Mutating a nanobody against mannose-6-phosphate isomerase

The target is bacterial mannose-6-phosphate isomerase: MSDDYTTGKDRGKQPFVVNIEDASVENSHYRRTLWTGEHLQLTVMSIDVGDDVGLEVHPDNDQFLRVEQGAGRTEMGPAEDDLNFVREVKDDDVIMVPAGTWHNVVNTGDTPLKLYALYGPPDHEPGTVHPAHKDAEKDPNED

The starting binder is a nanobody, numbered sequentially along its chain: EVQLVESGGGLVQAGGSLRLSCVASGIPLSRYLVAWYRQPPGNERDWVATIYRDLTIYADSVKGRFTVSRDNAKNTLYLQMNSLEPEDTATYYCWDRRRRIWGQGTLVTVSS

Backbone model:
Amino acid sequence: MSDDYTTGKDRGKQPFVVNIEDASVENSHYRRTLWTGEHLQLTVMSIDVGDDVGLEVHPDNDQFLRVEQGAGRTEMGPAEDDLNFVREVKDDDVIMVPAGTWHNVVNTGDTPLKLYALYGPPDHEPGTVHPAHKDAEKDPNED
Amino acid sequence: EVQLVESGGGLVQAGGSLRLSCVASGIPLSRYLVAWYRQPPGNERDWVATIYRDLTIYADSVKGRFTVSRDNAKNTLYLQMNSLEPEDTATYYCWDRRRRIWGQGTLVTVSS
Repeated sequence: MSDDYTTGKDRGKQPFVVNIEDASVENSHYRRTLWTGEHLQLTVMSIDVGDDVGLEVHPDNDQFLRVEQGAGRTEMGPAEDDLNFVREVKDDDVIMVPAGTWHNVVNTGDTPLKLYALYGPPDHEPGTVHPAHKDAEKDPNED
Repeated sequence: EVQLVESGGGLVQAGGSLRLSCVASGIPLSRYLVAWYRQPPGNERDWVATIYRDLTIYADSVKGRFTVSRDNAKNTLYLQMNSLEPEDTATYYCWDRRRRIWGQGTLVTVSS
């Protein structure tokens, strides 16, 4: 029995069990946190067709992303204009982003790209919900 | 300071072609995701095509008929629309992902 993941409430700092495929595929928001602890943060993301996660860099976090549904292309590199690592990604692929690495994931498929991510350490405020990508860019707690 | 200005819309017969332009000022188009959307009369805005660096992606409804391209020297995004159908009638917008800016739109009317 999975714990409730549909309310937009971050379940961090308590034991928590969820089917991550269900949580990722059923999520329609660009991003929301599910569980934020002291050292790890679990989020789910849905990237619209023709959109991307967004080119960014996290100087102090490693990031794990896993594709639960759809197809994309990941790009990484040492600078905003030097993304020299390029790979296609599909269901069950993992994308590992070292701290300080510029990165993006573009939805190249014909359905929403469903992902979950772990940040080490946490990157977003617990309980953050960004219904669309534009909401992430307006959030004063985001870079 | 960042502006997107679409042009090239008009009235065209079914089966015809049009080329839309989107001129950007204030940022280079080559670095960030830029897309075409369209809004049919009385309907929501639908995604049409995306260009991001060397990647081009199209909605199924326009594949094989529309081509997106970019001229970095002119900082201009293009949408070549061939084999136009009445269902392509819409106001076409370009969209800059980084700044979340839409242009004013350019109306395309396809008559039978």

All structures and binding outcomes here are computed, and none has been tested by experiment.

Q: Step 1 mutates the binder's Leu33 to Ser and Thr50 to Phe. Is it predicted to become less sticky toward the target?

A: Yes, much less, and the starting design remains the current lead. Leu33 in CDR1 rests against target Asp51 and Asp52, while Thr50 in CDR2 hydrogen-bonds to the backbone of target Gly50. The variant has no reliable pose. Lost packing or crowding could be responsible, but the two mutations cannot be separated.

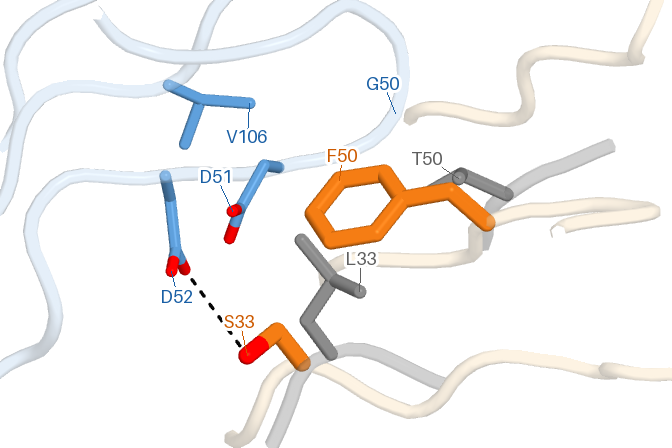
Leu33 to Ser and Thr50 to Phe near target Gly50, Asp51 and Asp52, with old side chains gray, new ones orange and target residues blue. Here and below, any dashes link polar atoms that lie close in one sampled model; the text counts only contacts that most of the models share.

Q: Step 2 changes Arg31 to Ile. Does the binder gain or lose predicted affinity?

A: It gains a great deal, and this variant becomes the current lead. This CDR1 residue trades a salt bridge with target Glu80 for packing against it. Binder Tyr32 also settles onto target Leu55, although binder Leu55 and Ile57 leave target Thr108. Close packing may be worth more here than an exposed charge pair.

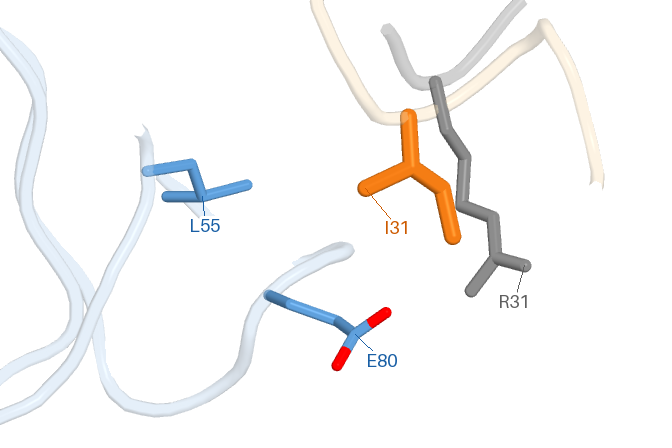
Arg31 to Ile, with target Leu55 and Glu80.

Q: Is predicted binding preserved, improved or reduced following Tyr32 to Arg in step 3?

A: Greatly reduced, so the lead stands. The CDR1 tyrosine lies against target Leu55, whereas arginine finds no stable partner. A flexible, charged side chain probably covers that hydrophobic spot poorly.

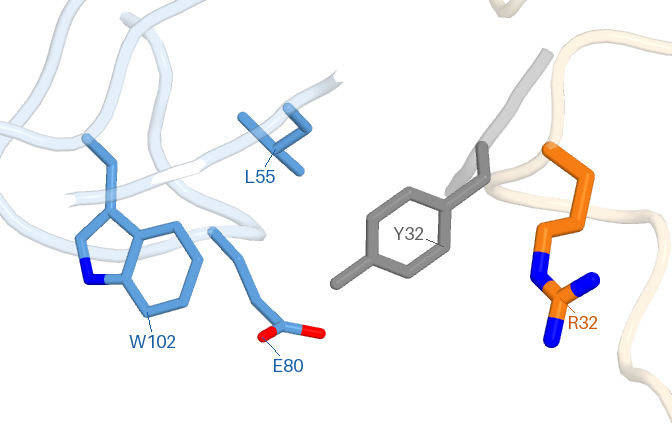
Tyr32 to Arg, with target Leu55, Glu80 and Trp102.

Q: What impact do Tyr32 to His and Ile57 to Val, in step 4, have on binding strength?

A: Computed strength decreases sharply, and neither is kept. Histidine loses the contact with target Leu55, while valine in CDR2 still meets target Gly50. That points toward position 32, without isolating it.

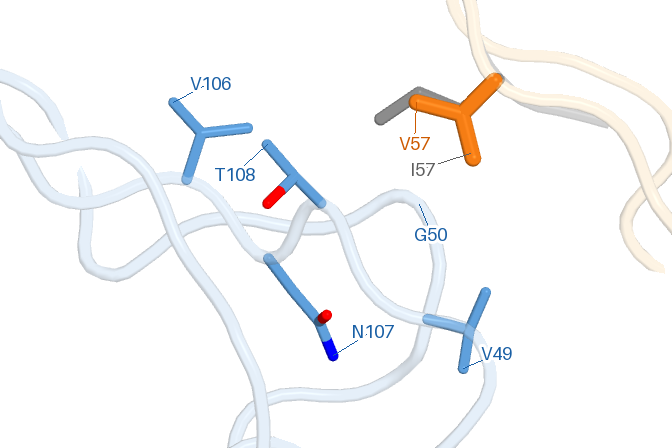
Ile57 to Val, with target Gly50, Val106 and Thr108.

Q: True or false: relative to the current lead, step 5, Leu55 to Tyr with Arg100 to Asp, would favor binding.

A: False; it is predicted to disfavor binding strongly and is dropped. Binder Leu55 in CDR2 sits against target Arg73 and Val106. Tyrosine instead leans on target Thr108 and hydrogen-bonds to its backbone. In CDR3, Arg100 has no steady partner, and aspartate only grazes target Lys134 and Lys138. The new contacts apparently fail to repay the lost packing.

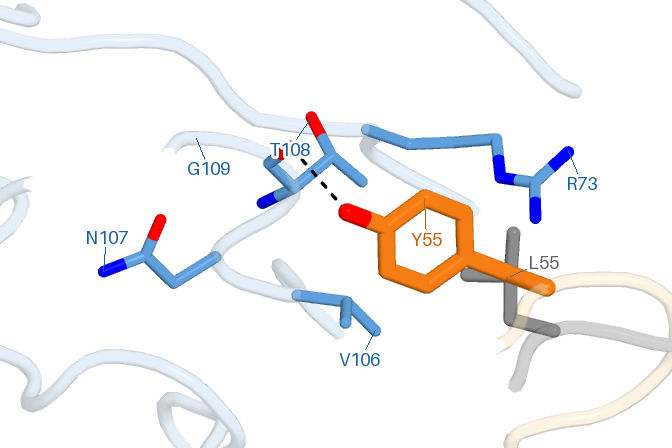
Leu55 to Tyr, with target Arg73, Val106 and Thr108.

Q: With Tyr32 to Leu and Leu33 to Tyr in step 6, does the modelled binder become less sticky?

A: Yes, far less, leaving the lead unchanged. The original CDR1 pair covers target Leu55, Asp51 and Asp52. The variant cannot be placed with confidence, so its own contacts are unknown.

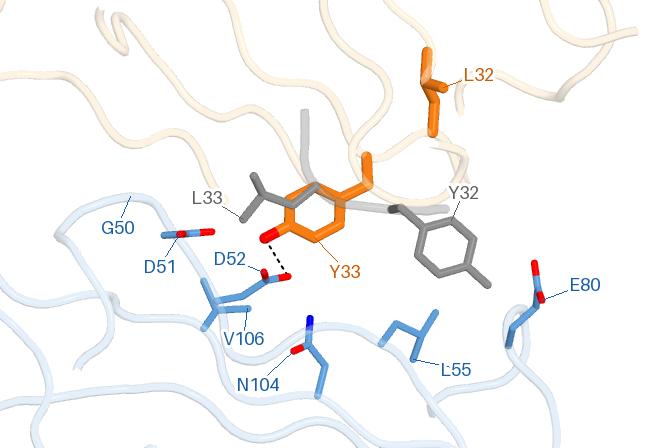
Tyr32 to Leu and Leu33 to Tyr, with target Asp51, Asp52 and Leu55.

Q: Step 7 combines Leu33 to Ala with Asp54 to Leu. Is affinity gained or lost?

A: Much predicted affinity is lost, and both are discarded. Alanine is probably too short to replace leucine against target Asp51 and Asp52, and leucine in CDR2 cannot reproduce the salt bridge from Asp54 to target Arg73. No dependable pose emerges to show which matters more.

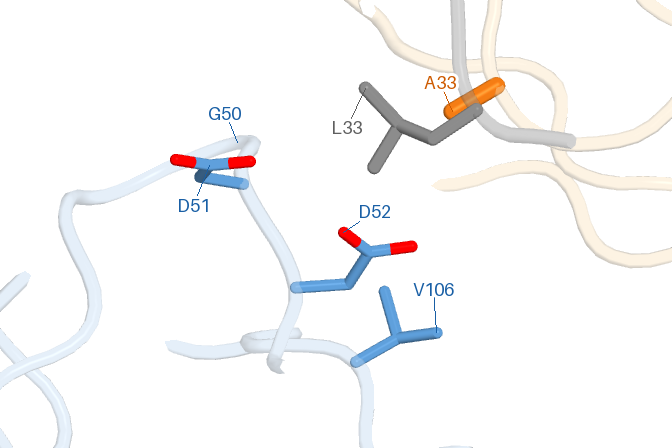
Leu33 to Ala, with target Gly50, Asp51 and Asp52.

Q: After Arg53 to Glu and Ile57 to Pro in step 8, is modelled binding preserved, improved or reduced?

A: Heavily reduced, so the lead stays. Arg53 in CDR2 forms a salt bridge with target Glu75 and touches target Leu83, while Ile57 meets target Gly50. Glutamate might repel Glu75 and proline might distort the binder's backbone, but there is no trustworthy pose to confirm either.

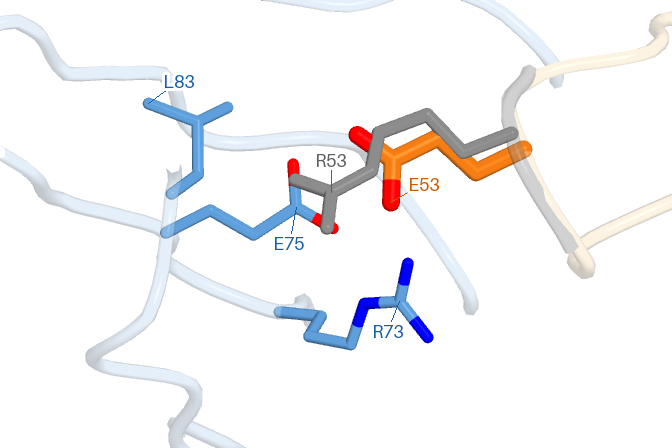
Arg53 to Glu, laid onto the earlier design's pose, with target Arg73, Glu75 and Leu83.

Q: How does step 9, Ile31 to Phe with Thr50 to Leu, affect binding strength?

A: Predicted strength falls steeply, and the pair is rejected. In the lead, Ile31 contacts target Glu80 and Thr50 hydrogen-bonds to target Gly50. Both replacements are bulkier, and leucine has no hydroxyl, which may explain why the variant finds no convincing fit.

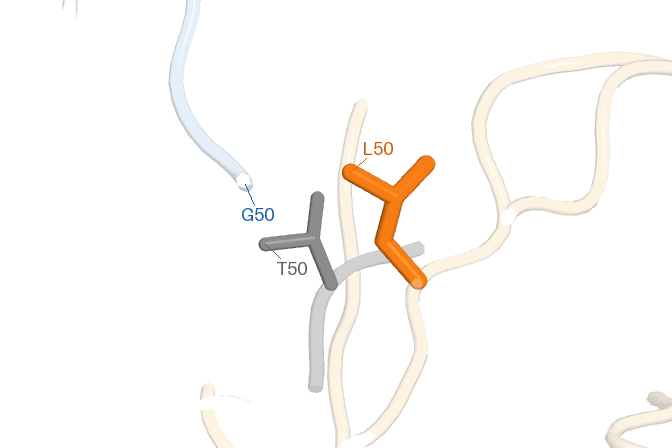
Thr50 to Leu, with target Gly50.

Q: True or false: Leu55 to Asp, in step 10, would favor binding.

A: False; computed binding is much weaker, so leucine stays. It lies against target Arg73 and Val106, while the aspartate variant has no reliable pose. Although an acid could in principle pair with Arg73, this site seems to prefer nonpolar packing.

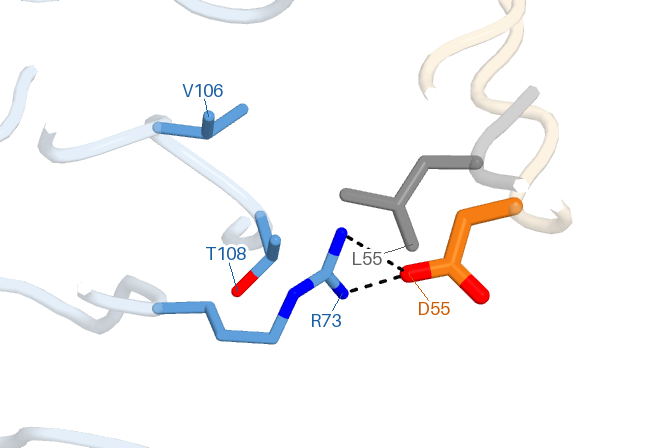
Leu55 to Asp, with target Arg73, Val106 and Thr108.

Q: Step 11 brings Tyr32 to Phe and Asp54 to Glu. Is the binder expected to be less sticky?

A: Yes, less sticky, and neither is adopted. Phenylalanine keeps the packing on target Leu55, and glutamate keeps the salt bridge to target Arg73. Elsewhere, binder Leu55 leaves target Val106, and binder Arg97 loses its hydrogen bond to the backbone of target Val53. Even conservative mutations may unsettle other contacts.

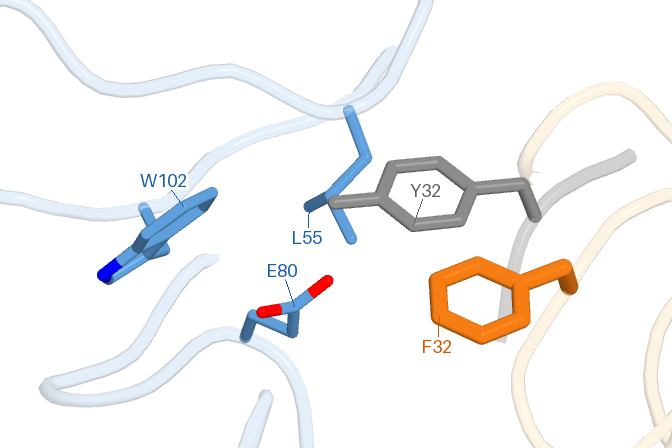
Tyr32 to Phe, with target Leu55, Glu80 and Trp102.

Q: Does step 12, Leu33 to Ile with Arg97 to Lys, gain or lose affinity?

A: It loses much of its predicted affinity and is set aside. Leu33 rests on target Asp51 and Asp52. Arg97 in CDR3 forms salt bridges with both and hydrogen-bonds to the target backbone at Asp52 and Val53. Lysine may be unable to sustain that network, and isoleucine branches differently, but the variant's placement is too uncertain to tell.

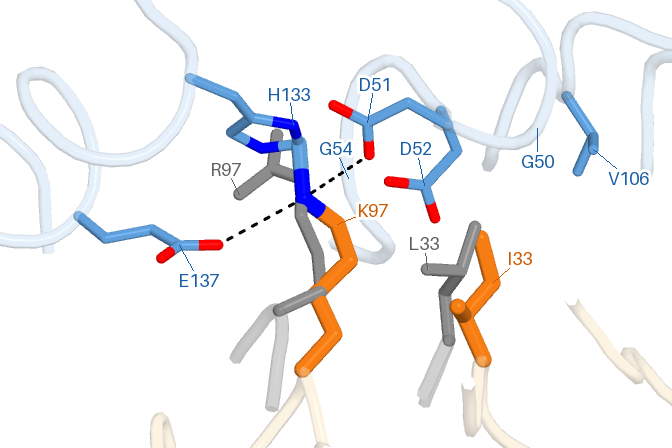
Leu33 to Ile and Arg97 to Lys, with target Asp51, Asp52 and His133.

Q: Following Tyr32 to His and Leu55 to Val in step 13, is computed binding preserved, improved or reduced?

A: Reduced, and the lead holds. Histidine gives up target Leu55, and valine touches target Thr108 in place of Arg73 and Val106. The binder shifts, costing its Tyr52 a hydrogen bond to target Asn104 and its Arg53 the packing against target Glu75 and Leu83.

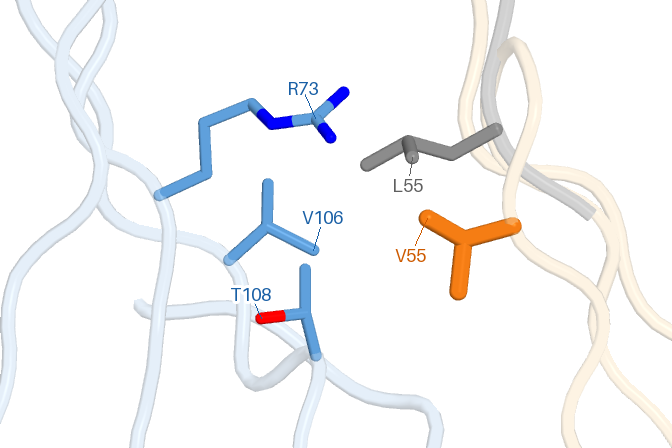
Leu55 to Val, with target Arg73, Val106 and Thr108.

Q: What do Thr56 to Glu and Ile57 to Leu, in step 14, do to binding strength?

A: Predicted strength increases, and both CDR2 mutations join the current lead. Position 56 has no lasting target contact before or after. Position 57 goes from packing on target Gly50 to brushing Gly50, Val106, Asn107 and Thr108, and binder Ile31 picks up target Asp81. These contacts do not clearly explain the gain.

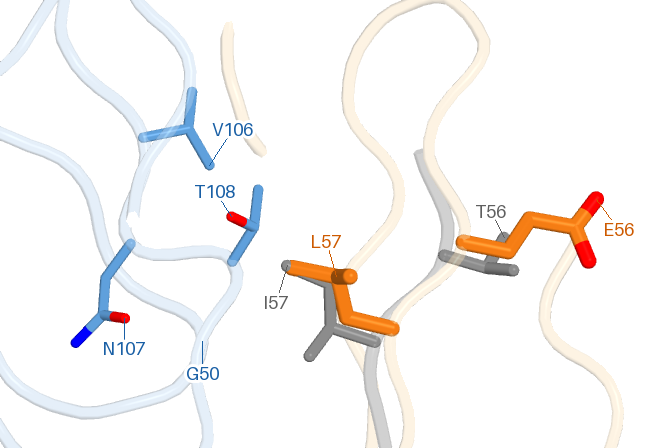
Thr56 to Glu and Ile57 to Leu, with target Gly50, Val106, Asn107 and Thr108.

Q: True or false: step 15, Leu33 to Phe with Asp54 to Glu, would favor binding over the current lead.

A: False; modelled binding is far weaker, and neither is retained. Position 33 still meets target Asp51 and Asp52, and position 54 still pairs with target Arg73. However, the binder moves, breaking hydrogen bonds from its Tyr32 to target Glu80 and from its Arg53 to the backbone of target Leu83. The larger side chains may push it out of register.

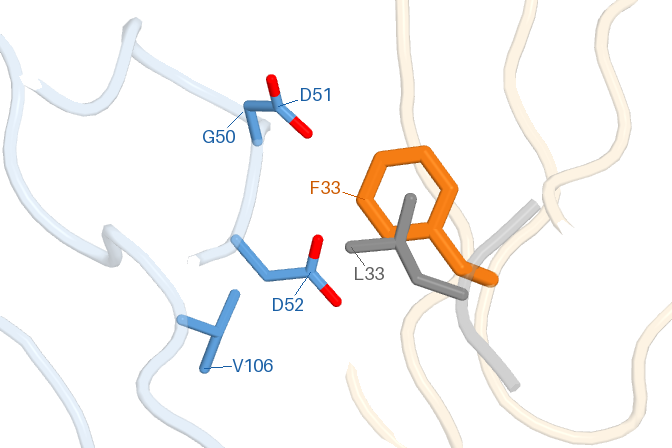
Leu33 to Phe, with target Gly50, Asp51 and Asp52.

Q: With Tyr52 to Lys and Arg53 to Asn in step 16, does predicted stickiness drop?

A: Yes, drastically, so the lead is unchanged. Tyr52 in CDR2 hydrogen-bonds to target Glu75 and Asn104 and lies against Val106, while Arg53 pairs with Glu75. Removing both the ring and the arginine plausibly dismantles this cluster, and no credible pose remains.

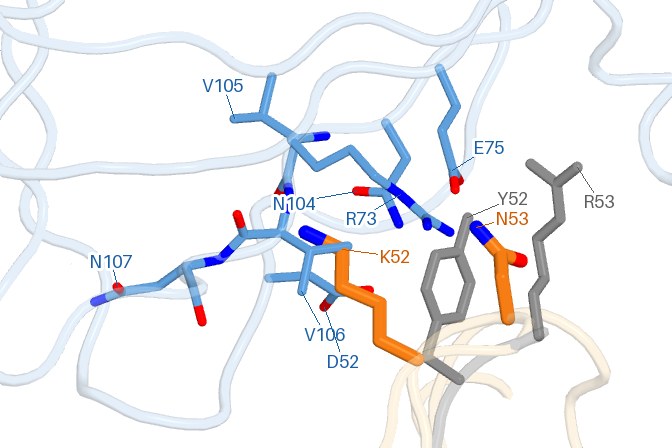
Tyr52 to Lys and Arg53 to Asn, laid onto the earlier design's pose, with target Glu75, Asn104 and Val106.

Q: Step 17 pairs Tyr32 to Arg with Asp54 to Pro. Does the binder gain or lose affinity?

A: It loses heavily in the prediction, and both are dropped. The lead's Tyr32 engages target Leu55 and Glu80, and its Asp54 pairs with target Arg73; the variant has no well-defined pose. Tyr32 to Arg is damaging alone in step 3, so proline's share is unclear.

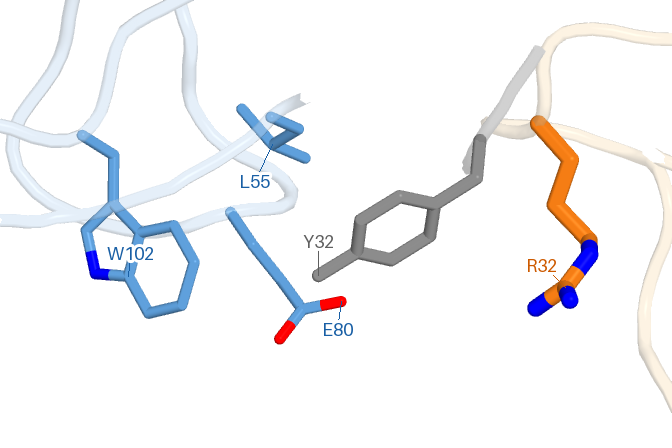
Tyr32 to Arg, with target Leu55, Glu80 and Trp102.

Q: Is predicted binding preserved, improved or reduced following Leu29 to Ile and Arg99 to Asn in step 18?

A: Improved, and both enter the current lead. Neither position 29 in CDR1 nor position 99 in CDR3 holds a steady target contact, before or after. Binder Leu57 now settles on target Thr108, and binder Arg100 on target His133 and Lys138. The benefit is presumably indirect and cannot be assigned to either mutation.

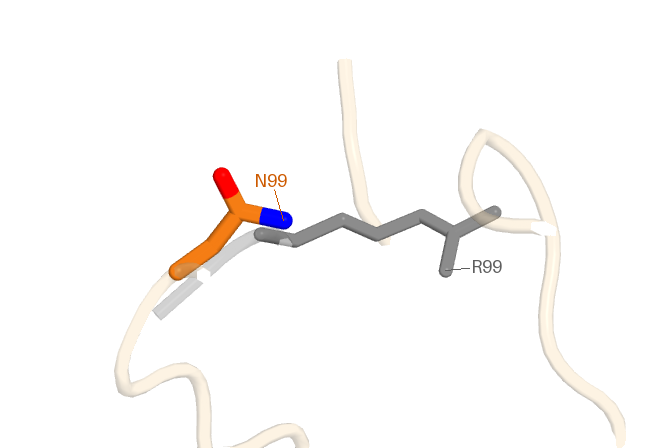
Arg99 to Asn, with no target residue near enough to draw.

The best design overall carries Leu29 to Ile, Arg31 to Ile, Thr56 to Glu, Ile57 to Leu and Arg99 to Asn. It has a confidently modelled interface and is predicted to bind far better than the start.

Its sequence is: EVQLVESGGGLVQAGGSLRLSCVASGIPISIYLVAWYRQPPGNERDWVATIYRDLELYADSVKGRFTVSRDNAKNTLYLQMNSLEPEDTATYYCWDRRNRIWGQGTLVTVSS

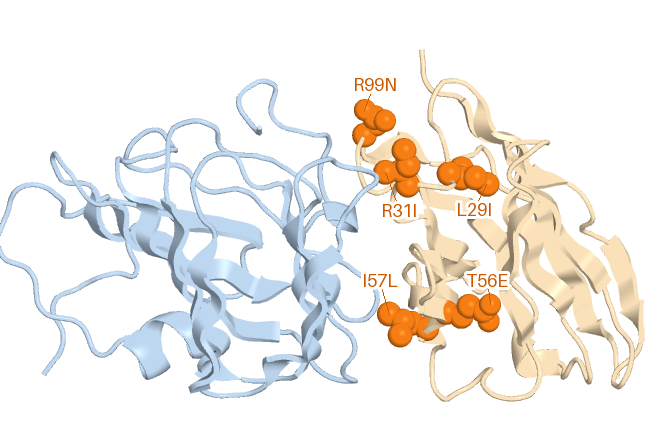
The final complex, with the target pale blue, the binder pale orange and side chains that differ from the start as orange spheres.

Against this target, the predictions favor closely fitted packing alongside well-placed charges. In CDR1, that means Ile31 beside target Glu80 and Asp81, the only gain traced to a single mutation. It also means Tyr32 against target Leu55 and Glu80, and Leu33 over target Asp51 and Asp52, the acids that binder Arg97 engages from CDR3.

In CDR2, they favor a small hydroxyl-bearing Thr50 at target Gly50, Tyr52 and Arg53 around target Glu75, Asp54 opposite target Arg73, and nonpolar Leu55 on target Arg73 and Val106. Apart from positions 31, 32 and 55, these preferences rest on contacts and paired mutations, so they are less certain.

The predictions argue against arginine at binder position 32, aspartate at 55, and combinations that reshape positions 33, 50, 52 to 54 or 97, even conservatively. Beyond position 31, the changes they reward lie at the margins of the interface, in the pairs 56 with 57 and 29 with 99, which leave the central residues in place.